# Reading the interface of a minibinder for an Acinetobacter repeat protein

The surface in question belongs to a repeat domain-containing protein from Acinetobacter. It is built from strands and the loops between them, and it mixes nonpolar, polar and charged side chains. The binder is a helical protein of 73 residues.

Target sequence: MKTKLLLCISTLIFSNLSRAEIVNATELKPFSNVRVSMQRMLHSKEGRYFLSLYAGIWNPHATLYDFVYQQEINLKGLQKGDQLTLKSVDSDQVENGQYQFTGLLDSNTGDLKAQLSKSDHSFEQSIHFEPVIKILNKPNFVFKFYGLDNLNESYSTVLKQLDVVNKNNNTVAQSLTGFTAFPKSIGYMDINFDGYYDIVLSDISQGRSIKDKRYIYWMYNPKTQQFQRSPQLEKIAGFPDLHGEKQQVDFGNGQLYQVENGLLNRIE

Starting binder: MSEEIKEELKEIKKAINKYLDGDYSKETVEALKKLENIKNKKVKEKYKQISKGGRYSPFDLAEILDLIKNILK

Predicted complex (target, then binder):
């Protein structure tokens, strides 16, 4: 974590307090300690294993697919620096005492040198994981977050702006606005399996139905080099469960999508 | 808010923090299940929203945690 504070946009005072669309330029405050949950899709070099990994210091977890035994192992645990220490869990998300998974994740390359073992010591294997999709000119972004204090009892602060900063030249490549989102955690994952990561925000805007949880999607378009909001995806309730081994996205409740050439098509 | 309800919120807050820090023991998960019968109306409504949406996300417990912290101020 380098810089917690960016200079705010110049203040315009003539109508700032009376107009909602100007609030983000004059009243927004920088936020620090926003957790970015980065999903990585890795495979073993020999093709036996696929790993869907949510890496980071906050709630690291994964699904390990073993194509030889047609087995899925759900893993949860800790990450300290590059060191991952995960344990298998059951369908209720409780440690089941069957498998341990440890490894060293290179955050720059995405390579993971891991050890999978059974707790009864009947099985132990070293596995070398690498990213499933390699992009030669992948953008190198960091994010700056801005928002407002919220007097609503449900949330103490709200996220209103996300600046995409090109790390190579430290310039703001894009400012994302027009939302009210949960300020403490952001998803950064490849929703359409094109190798470029997309931004997922938890929508907490007023007037939204409380029936189903919905998200805001900013899809990266490498041809325009910009994130583009997807109103279509916002209509889907439920968090996307990425099945990179099948190139499918499951939003739950029978909402299954096949991804073809970076486009999501409803199967059901 | 009664002291009983306040203590219940503190226990849930502790369990959520442990879970988010990688404690998936039976004790921690059982403590989280108390959300099903939580007495605080705002937390109960938020839990119902999450439990009805099908799959839950890595955001869901963090959102409940933020709500509880705000209530306990």
């Amino acid at each position: 974590m380098k810089t917690k504070l960016l200079l705010c946009i110049s203040t315009l005072i003539f109508s700032n307090l009376s107009r909602a669309e100007i609030v983000n330029a004059t009243e927004l405050k920088p936020f620090s300690n926003v957790r970015v949950s980065m999903q990585r899709m890795l495979h073993s070099k020999e093709g036996r294993y696929f790993l869907s990994l949510y890496a980071g210091i906050w709630n690291p977890h994964a699904t390990l697919y073993d194509f030889v035994y047609q087995q899925e192992i759900n893993l949860k645990g800790l990450q300290k620096g590059d060191q991952l220490t995960l344990k298998s869990v059951d369908s209720d998300q409780v440690e089941n005492g069957q498998y341990q998974f440890t490894g060293l994740l290179d955050s720059n390359t995405g390579d993971l040198k891991a050890q999978l073992s059974k707790s009864d010591h009947s099985f132990e294997q070293s596995i070398h994981f690498e990213p499933v999709i390699k992009i030669l000119n992948k953008p190198n972004f960091v994010f700056k977050f801005y928002g407002l204090d919220n007097l609503n009892e449900s949330y103490s602060t709200v996220l209103k702006q996300l600046d995409v900063v090109n790390k190579n030249n430290n310039t703001v490549a894009q400012s994302l606005t027009g939302f009210t989102a949960f300020p403490k955690s952001i998803g950064y994952m490849d929703i359409n399996f094109d190798g470029y990561y997309d931004i997922v925000l938890s929508d907490i805007s007023q007037g939204r139905s409380i029936k189903d949880k919905r998200y805001i999607y900013w899809m990266y378009n490498p041809k325009t080099q910009q994130f583009q909001r997807s109103p279509q995806l916002e209509k889907i309730a439920g968090f996307p469960d990425l099945h990179g081994e099948k190139q499918q996205v499951d939003f739950g409740n029978g909402q299954l999508y096949q991804v073809e050439n970076g486009l999501l098509n409803r199967i059901e | 808010m009664s002291e009983e309800i306040k203590e219940e919120l503190k226990e849930i807050k502790k369990a959520i923090n442990k879970y988010l820090d990688g404690d998936y023991s039976k004790e921690t998960v059982e403590a989280l299940k108390k959300l099903e019968n939580i007495k605080n109306k705002k937390v109960k409504e938020k839990y119902k929203q999450i439990s009805k949406g099908g799959r839950y996300s890595p955001f869901d417990l963090a959102e409940i945690l933020d709500l509880i912290k705000n209530i306990l101020k």

Every structure and outcome here is computed, and none comes from an assay. Each trial makes one or more substitutions in the best design so far, called the reference, and is judged against it. The first reference is the starting binder, for which no reliable placement on the target is predicted.

## The binder's loops and helix 2

Q: In trial 1, how does Y24F+N70K change predicted affinity for the target?

A: It probably lowers it. Binder position 24, in the loop after helix 1, loses its hydroxyl, while position 70 in helix 4 trades an amide for a positive charge. Neither design has a reliable placement, so no contact explains the result, and this trial cannot separate the two substitutions.

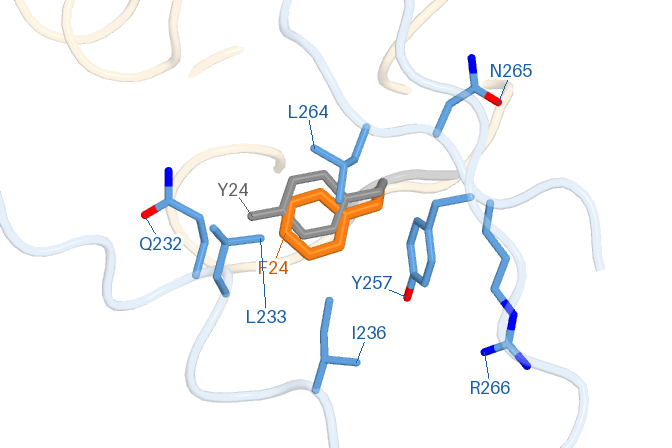
Y24F, with the old binder laid onto the new pose, showing the old side chain in gray, the new one in orange and target residues including Gln232, Ile236 and Tyr257 in blue. Dashes in these pictures mark polar contacts in a single prediction; the text counts only contacts that most of the models share.

Q: In trial 2, is the R55W variant predicted to bind less well than the reference?

A: Yes, less well. A flexible, positive side chain in the loop before helix 4 becomes a large aromatic one. Tryptophan can bury plenty of surface, but the binder still finds no definite position, and there are no dependable contacts to interpret.

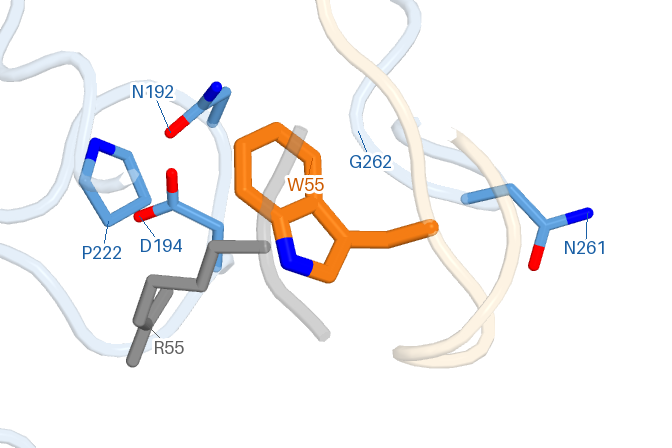
R55W, with the old binder laid onto the new pose, near target Asn192, Asp194 and Pro222.

Q: In trial 3, is predicted binding enhanced by S25H+V29R?

A: No, it is diminished. Both side chains grow, one in the first loop and one in helix 2, where a small hydrophobic group gives way to a charge. The placement remains uncertain, leaving the cause unknown.

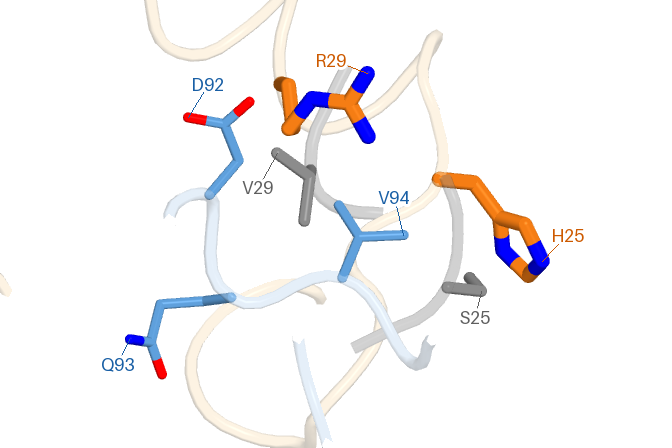
S25H+V29R beside target Asp92, Gln93 and Val94.

## Along the helices

Q: In trial 4, is L20M+K42V bad news for predicted binding?

A: Yes, it is bad news. Position 20 in helix 1 stays hydrophobic but becomes more flexible, and position 42 in helix 3 loses its positive charge. With no settled complex, neither substitution can be singled out.

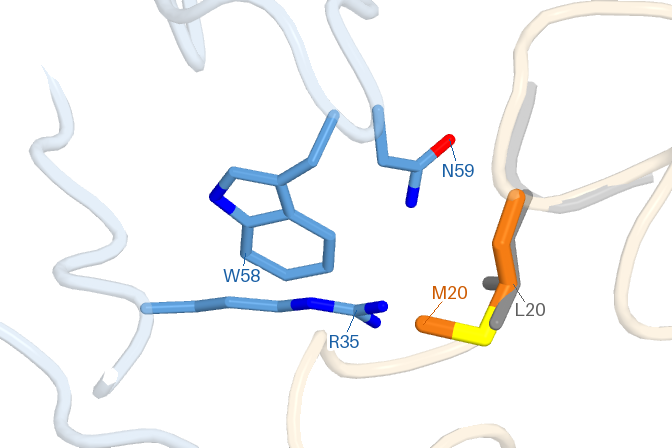
L20M near target Arg35, Trp58 and Asn59.

Q: In trial 5, what does N70K alone do to predicted affinity?

A: It probably lowers it. The helix 4 lysine from trial 1 is therefore unfavorable by itself, though this does not tell us what Y24F contributed. Again there are no trustworthy contacts, and the starting binder remains the reference.

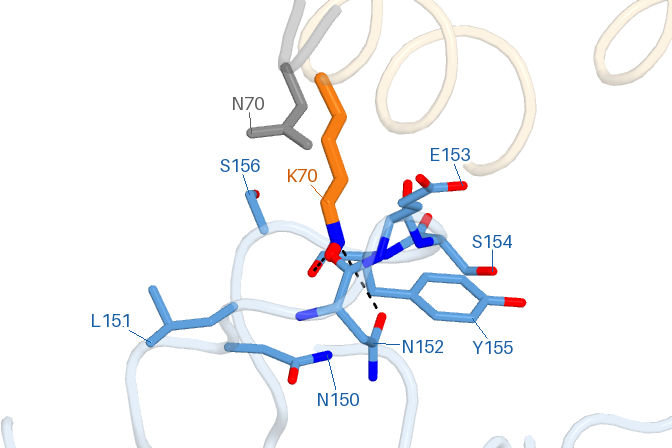
N70K beside the target stretch from Asn150 to Ser156.

Q: In trial 6, is the L20D variant expected to bind less well than the reference?

A: No, it is expected to bind better, and L20D is carried forward. The binder now takes up a definite position on the target, yet its new Asp20 in helix 1 only grazes target Leu78. So faint a contact does not explain the gain. One possibility is that this spot suits a short polar side chain better than leucine or the methionine of trial 4.

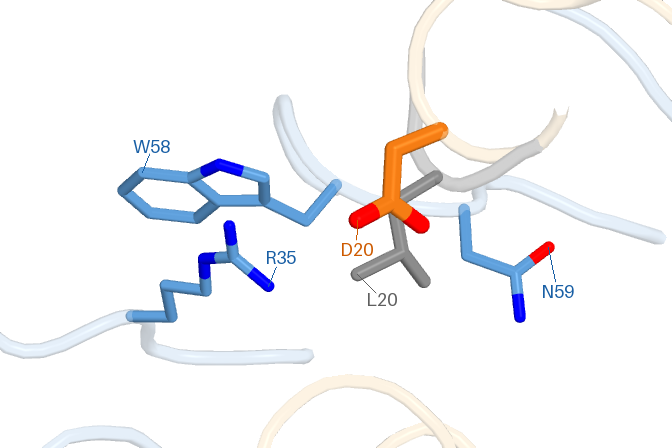
L20D near target Arg35, Trp58 and Asn59.

Q: In trial 7, does K26R enhance modelled binding?

A: Yes, it enhances it, and K26R joins L20D in the reference. Binder Lys26 in helix 2 only brushed target Val94, whereas the arginine also lightly touches target Asp90 and Asp92. Its broad, positive guanidinium group plausibly suits this acidic loop, although no salt bridge appears. Elsewhere, binder Lys52 gains a backbone hydrogen bond to target Asn253, and binder Pro58 loses its packing against target Ser37, so the effect may not be purely local.

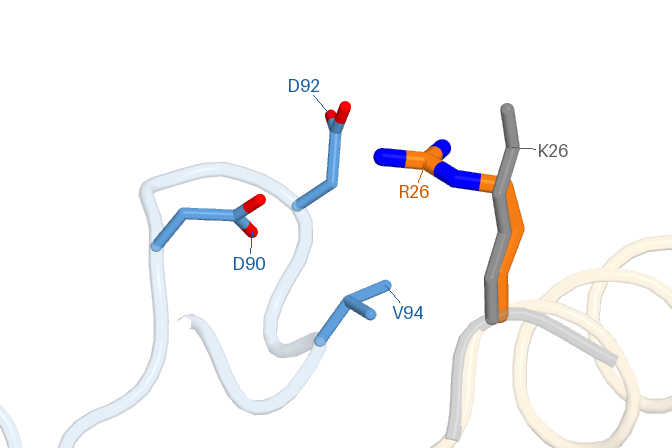
K26R with target Asp90, Asp92 and Val94.

## The face formed by helices 3 and 4

Q: In trial 8, does E45Q+E63D spell trouble for predicted binding?

A: Yes, serious trouble: the variant is far worse and has no reliable placement. Binder Glu45 in helix 3 had no consistent contact with the target. Binder Glu63 in helix 4, by contrast, hydrogen-bonded to target Tyr155 and Ser202, lay against Phe182 and formed a salt bridge with Lys213.

Aspartate keeps the charge but is one methylene shorter, so it may fail to reach those partners. That makes E63D the likelier cause, although it is not tested alone.

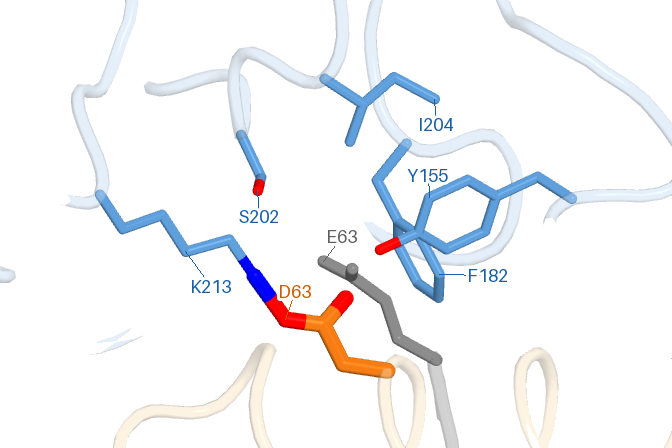
E63D among target Tyr155, Phe182, Ser202 and Lys213.

Q: In trial 9, how does Q49E shift predicted affinity?

A: It probably lowers it sharply. Binder Gln49 in helix 3 rested against target Lys213, and with glutamate the complex is no longer confidently modelled. A negative charge beside a lysine looks attractive, so the old contact does not account for this. Perhaps the neighboring target Asp212 repels it, or it crowds binder Glu63, which already pairs with Lys213.

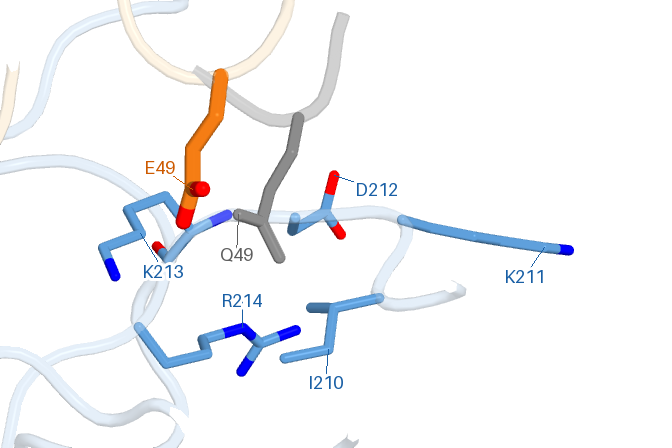
Q49E, with the variant laid onto the earlier design's pose, near target Lys211, Asp212 and Lys213.

Q: In trial 10, is the A62R variant predicted to bind less well than the reference?

A: Yes, far less well. Binder Ala62 in helix 4 sat against two target aromatics, Trp58 and Phe182, and the variant loses its defined position. A methyl group lets a helix approach such rings closely. Arginine probably needs more room than there is, and it would bring a positive charge toward target Lys184.

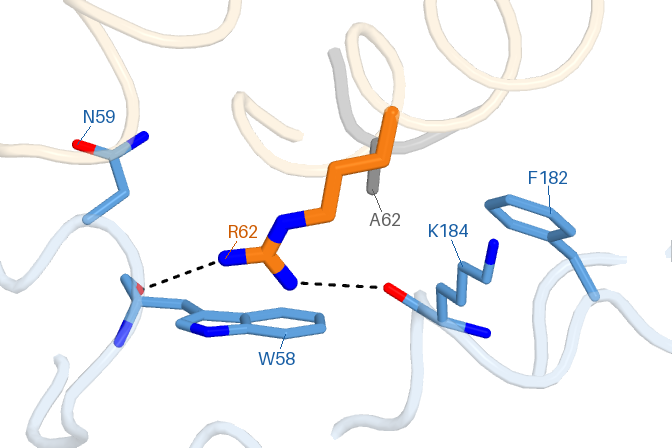
A62R with target Trp58, Asn59, Phe182 and Lys184.

## The first loop and the far end of helix 4

Q: In trial 11, is predicted binding enhanced by Y24Q?

A: No, it is greatly diminished. Binder Tyr24 hydrogen-bonded to target Asn59 and packed against Lys76, Gly77 and Val89, while its backbone paired with that of target Glu95. With glutamine, no dependable placement remains. A flexible, unbranched side chain may hold this loop against the target less firmly.

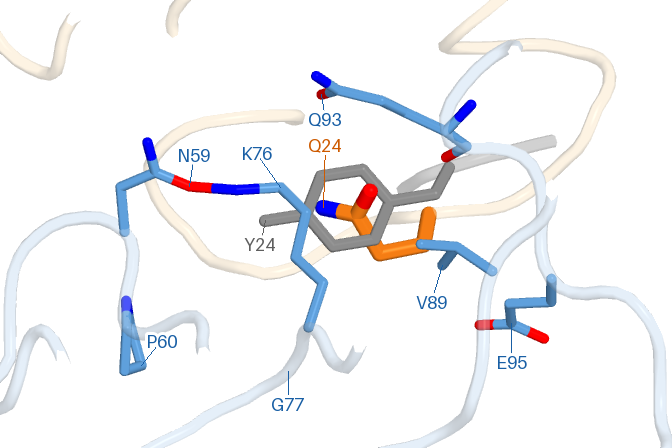
Y24Q among target Asn59, Lys76, Gly77, Val89 and Glu95.

Q: In trial 12, is E45L+D66K bad news for modelled binding?

A: Yes, very bad news. Binder Asp66 in helix 4 lay against target Phe182 and Lys184 and made a salt bridge with the latter, while binder Glu45 had no steady partner. The variant cannot be placed with confidence. Reversing the charge beside Lys184 is the natural suspect. Still, this trial and trial 8 both remove Glu45, so a role for that residue cannot be excluded.

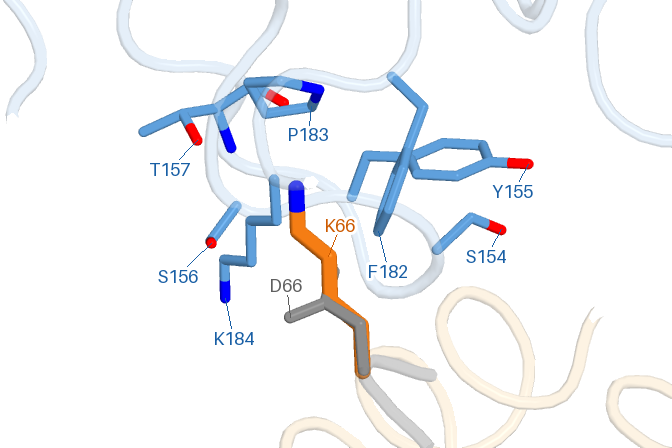
D66K, with the variant laid onto the earlier design's pose, near target Tyr155, Phe182 and Lys184.

Q: In trial 13, how does Y24T+D66E change predicted affinity?

A: It probably raises it, and both substitutions enter the reference. Binder Thr24 gives up the tyrosine's contacts with target Asn59 and Gly77 but keeps the packing on Lys76 and Val89 and the backbone pairing with Glu95. It also packs on Glu95 and makes a further hydrogen bond to it. An aromatic ring is evidently not essential here, and a compact, branched side chain with a hydroxyl may anchor the loop where glutamine could not.

Binder Glu66 stays against target Phe182 and Lys184 and now reaches Tyr155, though the salt bridge is gone.

Other contacts shift too. Binder Asp20 pairs backbone to backbone with target Asn59, binder Arg26 settles onto target Val94, and the hydrogen bond from binder Tyr19 to target Lys76 becomes a backbone one. Hydrogen bonds from binder Lys46 and Lys52 to target Tyr155 and Asn253, respectively, disappear. The gain cannot be assigned to either substitution alone.

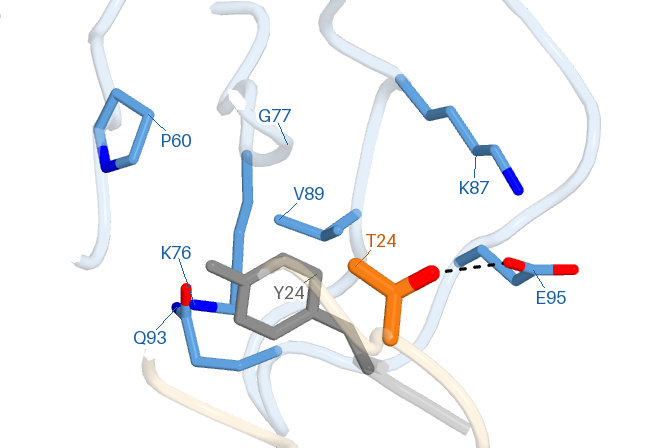
Y24T among target Lys76, Gly77, Val89 and Glu95.

Q: In trial 14, is the N70D variant expected to bind less well than the reference?

A: Yes, less well, so Asn70 stays. This helix 4 residue hydrogen-bonded to the backbone of target Glu153. Aspartate instead packs on target Tyr155 and Ser156 and hydrogen-bonds to both the side chain and the backbone of Ser156. Binder Lys46 regains its bond to target Tyr155, while binder Arg26 loses its packing on target Val94.

New contacts do not guarantee a better prediction. Since lysine also fared worse here, albeit in an unplaced design, a neutral amide may suit this loop better than either charge.

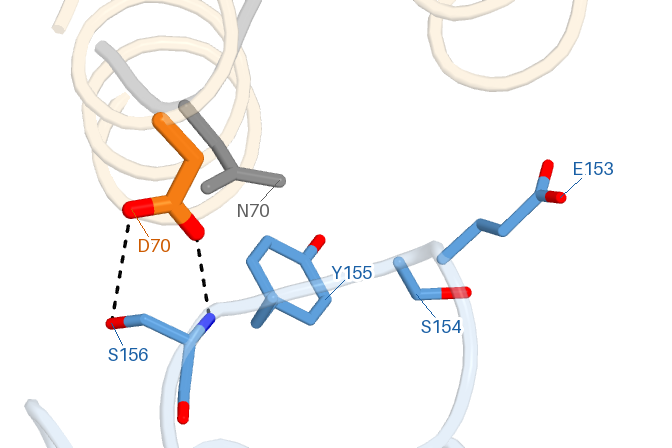
N70D beside target Glu153, Ser154, Tyr155 and Ser156.

## The whole interface

The best design is the one from trial 13, carrying L20D+Y24T+K26R+D66E. It is predicted to bind far better than the starting binder, with a confidently modelled interface.

Final binder: MSEEIKEELKEIKKAINKYDDGDTSRETVEALKKLENIKNKKVKEKYKQISKGGRYSPFDLAEILELIKNILK

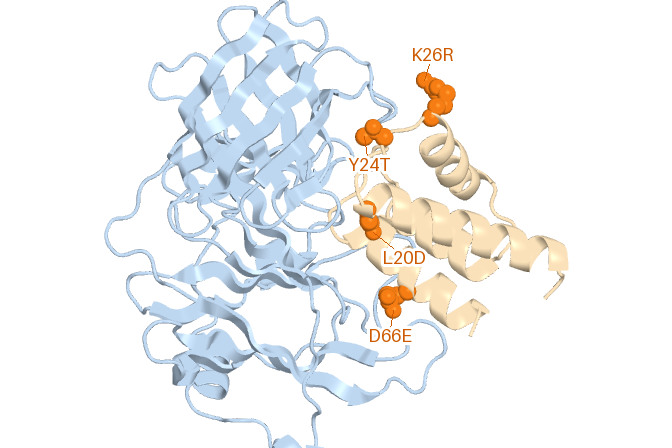
The whole final complex, with the target in pale blue, the binder in pale orange and the side chains that differ from the start as orange spheres.

The predictions favor a binder centered on helix 4. Binder Phe59, never varied, sets its ring among target Ser185, Ile186, Val200, Leu201, Ser202, Tyr215 and Phe239, and binder Pro58 packs nearby on target Ser37, Tyr54 and Phe239. The favored helix has a small residue at 62 against target Phe182, a glutamate at 63 reaching Ser202 and Lys213, an acidic side chain at 66 beside Lys184, and a neutral amide at 70. Helix 3 adds an uncharged glutamine at 49.

At the second patch, the predictions favor aspartate at binder position 20, threonine at 24 (tested only alongside Glu66) and arginine at 26, against target Asn59, Glu95 and Val94, respectively. Around the rim, binder Lys33, Lys42, Lys52 and Arg55 form modelled salt bridges with target Asp92, Glu153, Asp212 and Asp241, in that order.

They disfavor arginine at binder position 62, glutamate at 49, glutamine at 24 and either charge at 70. Shortening Glu63 or placing a positive charge at 66 also looks risky, though each is seen only with a second substitution.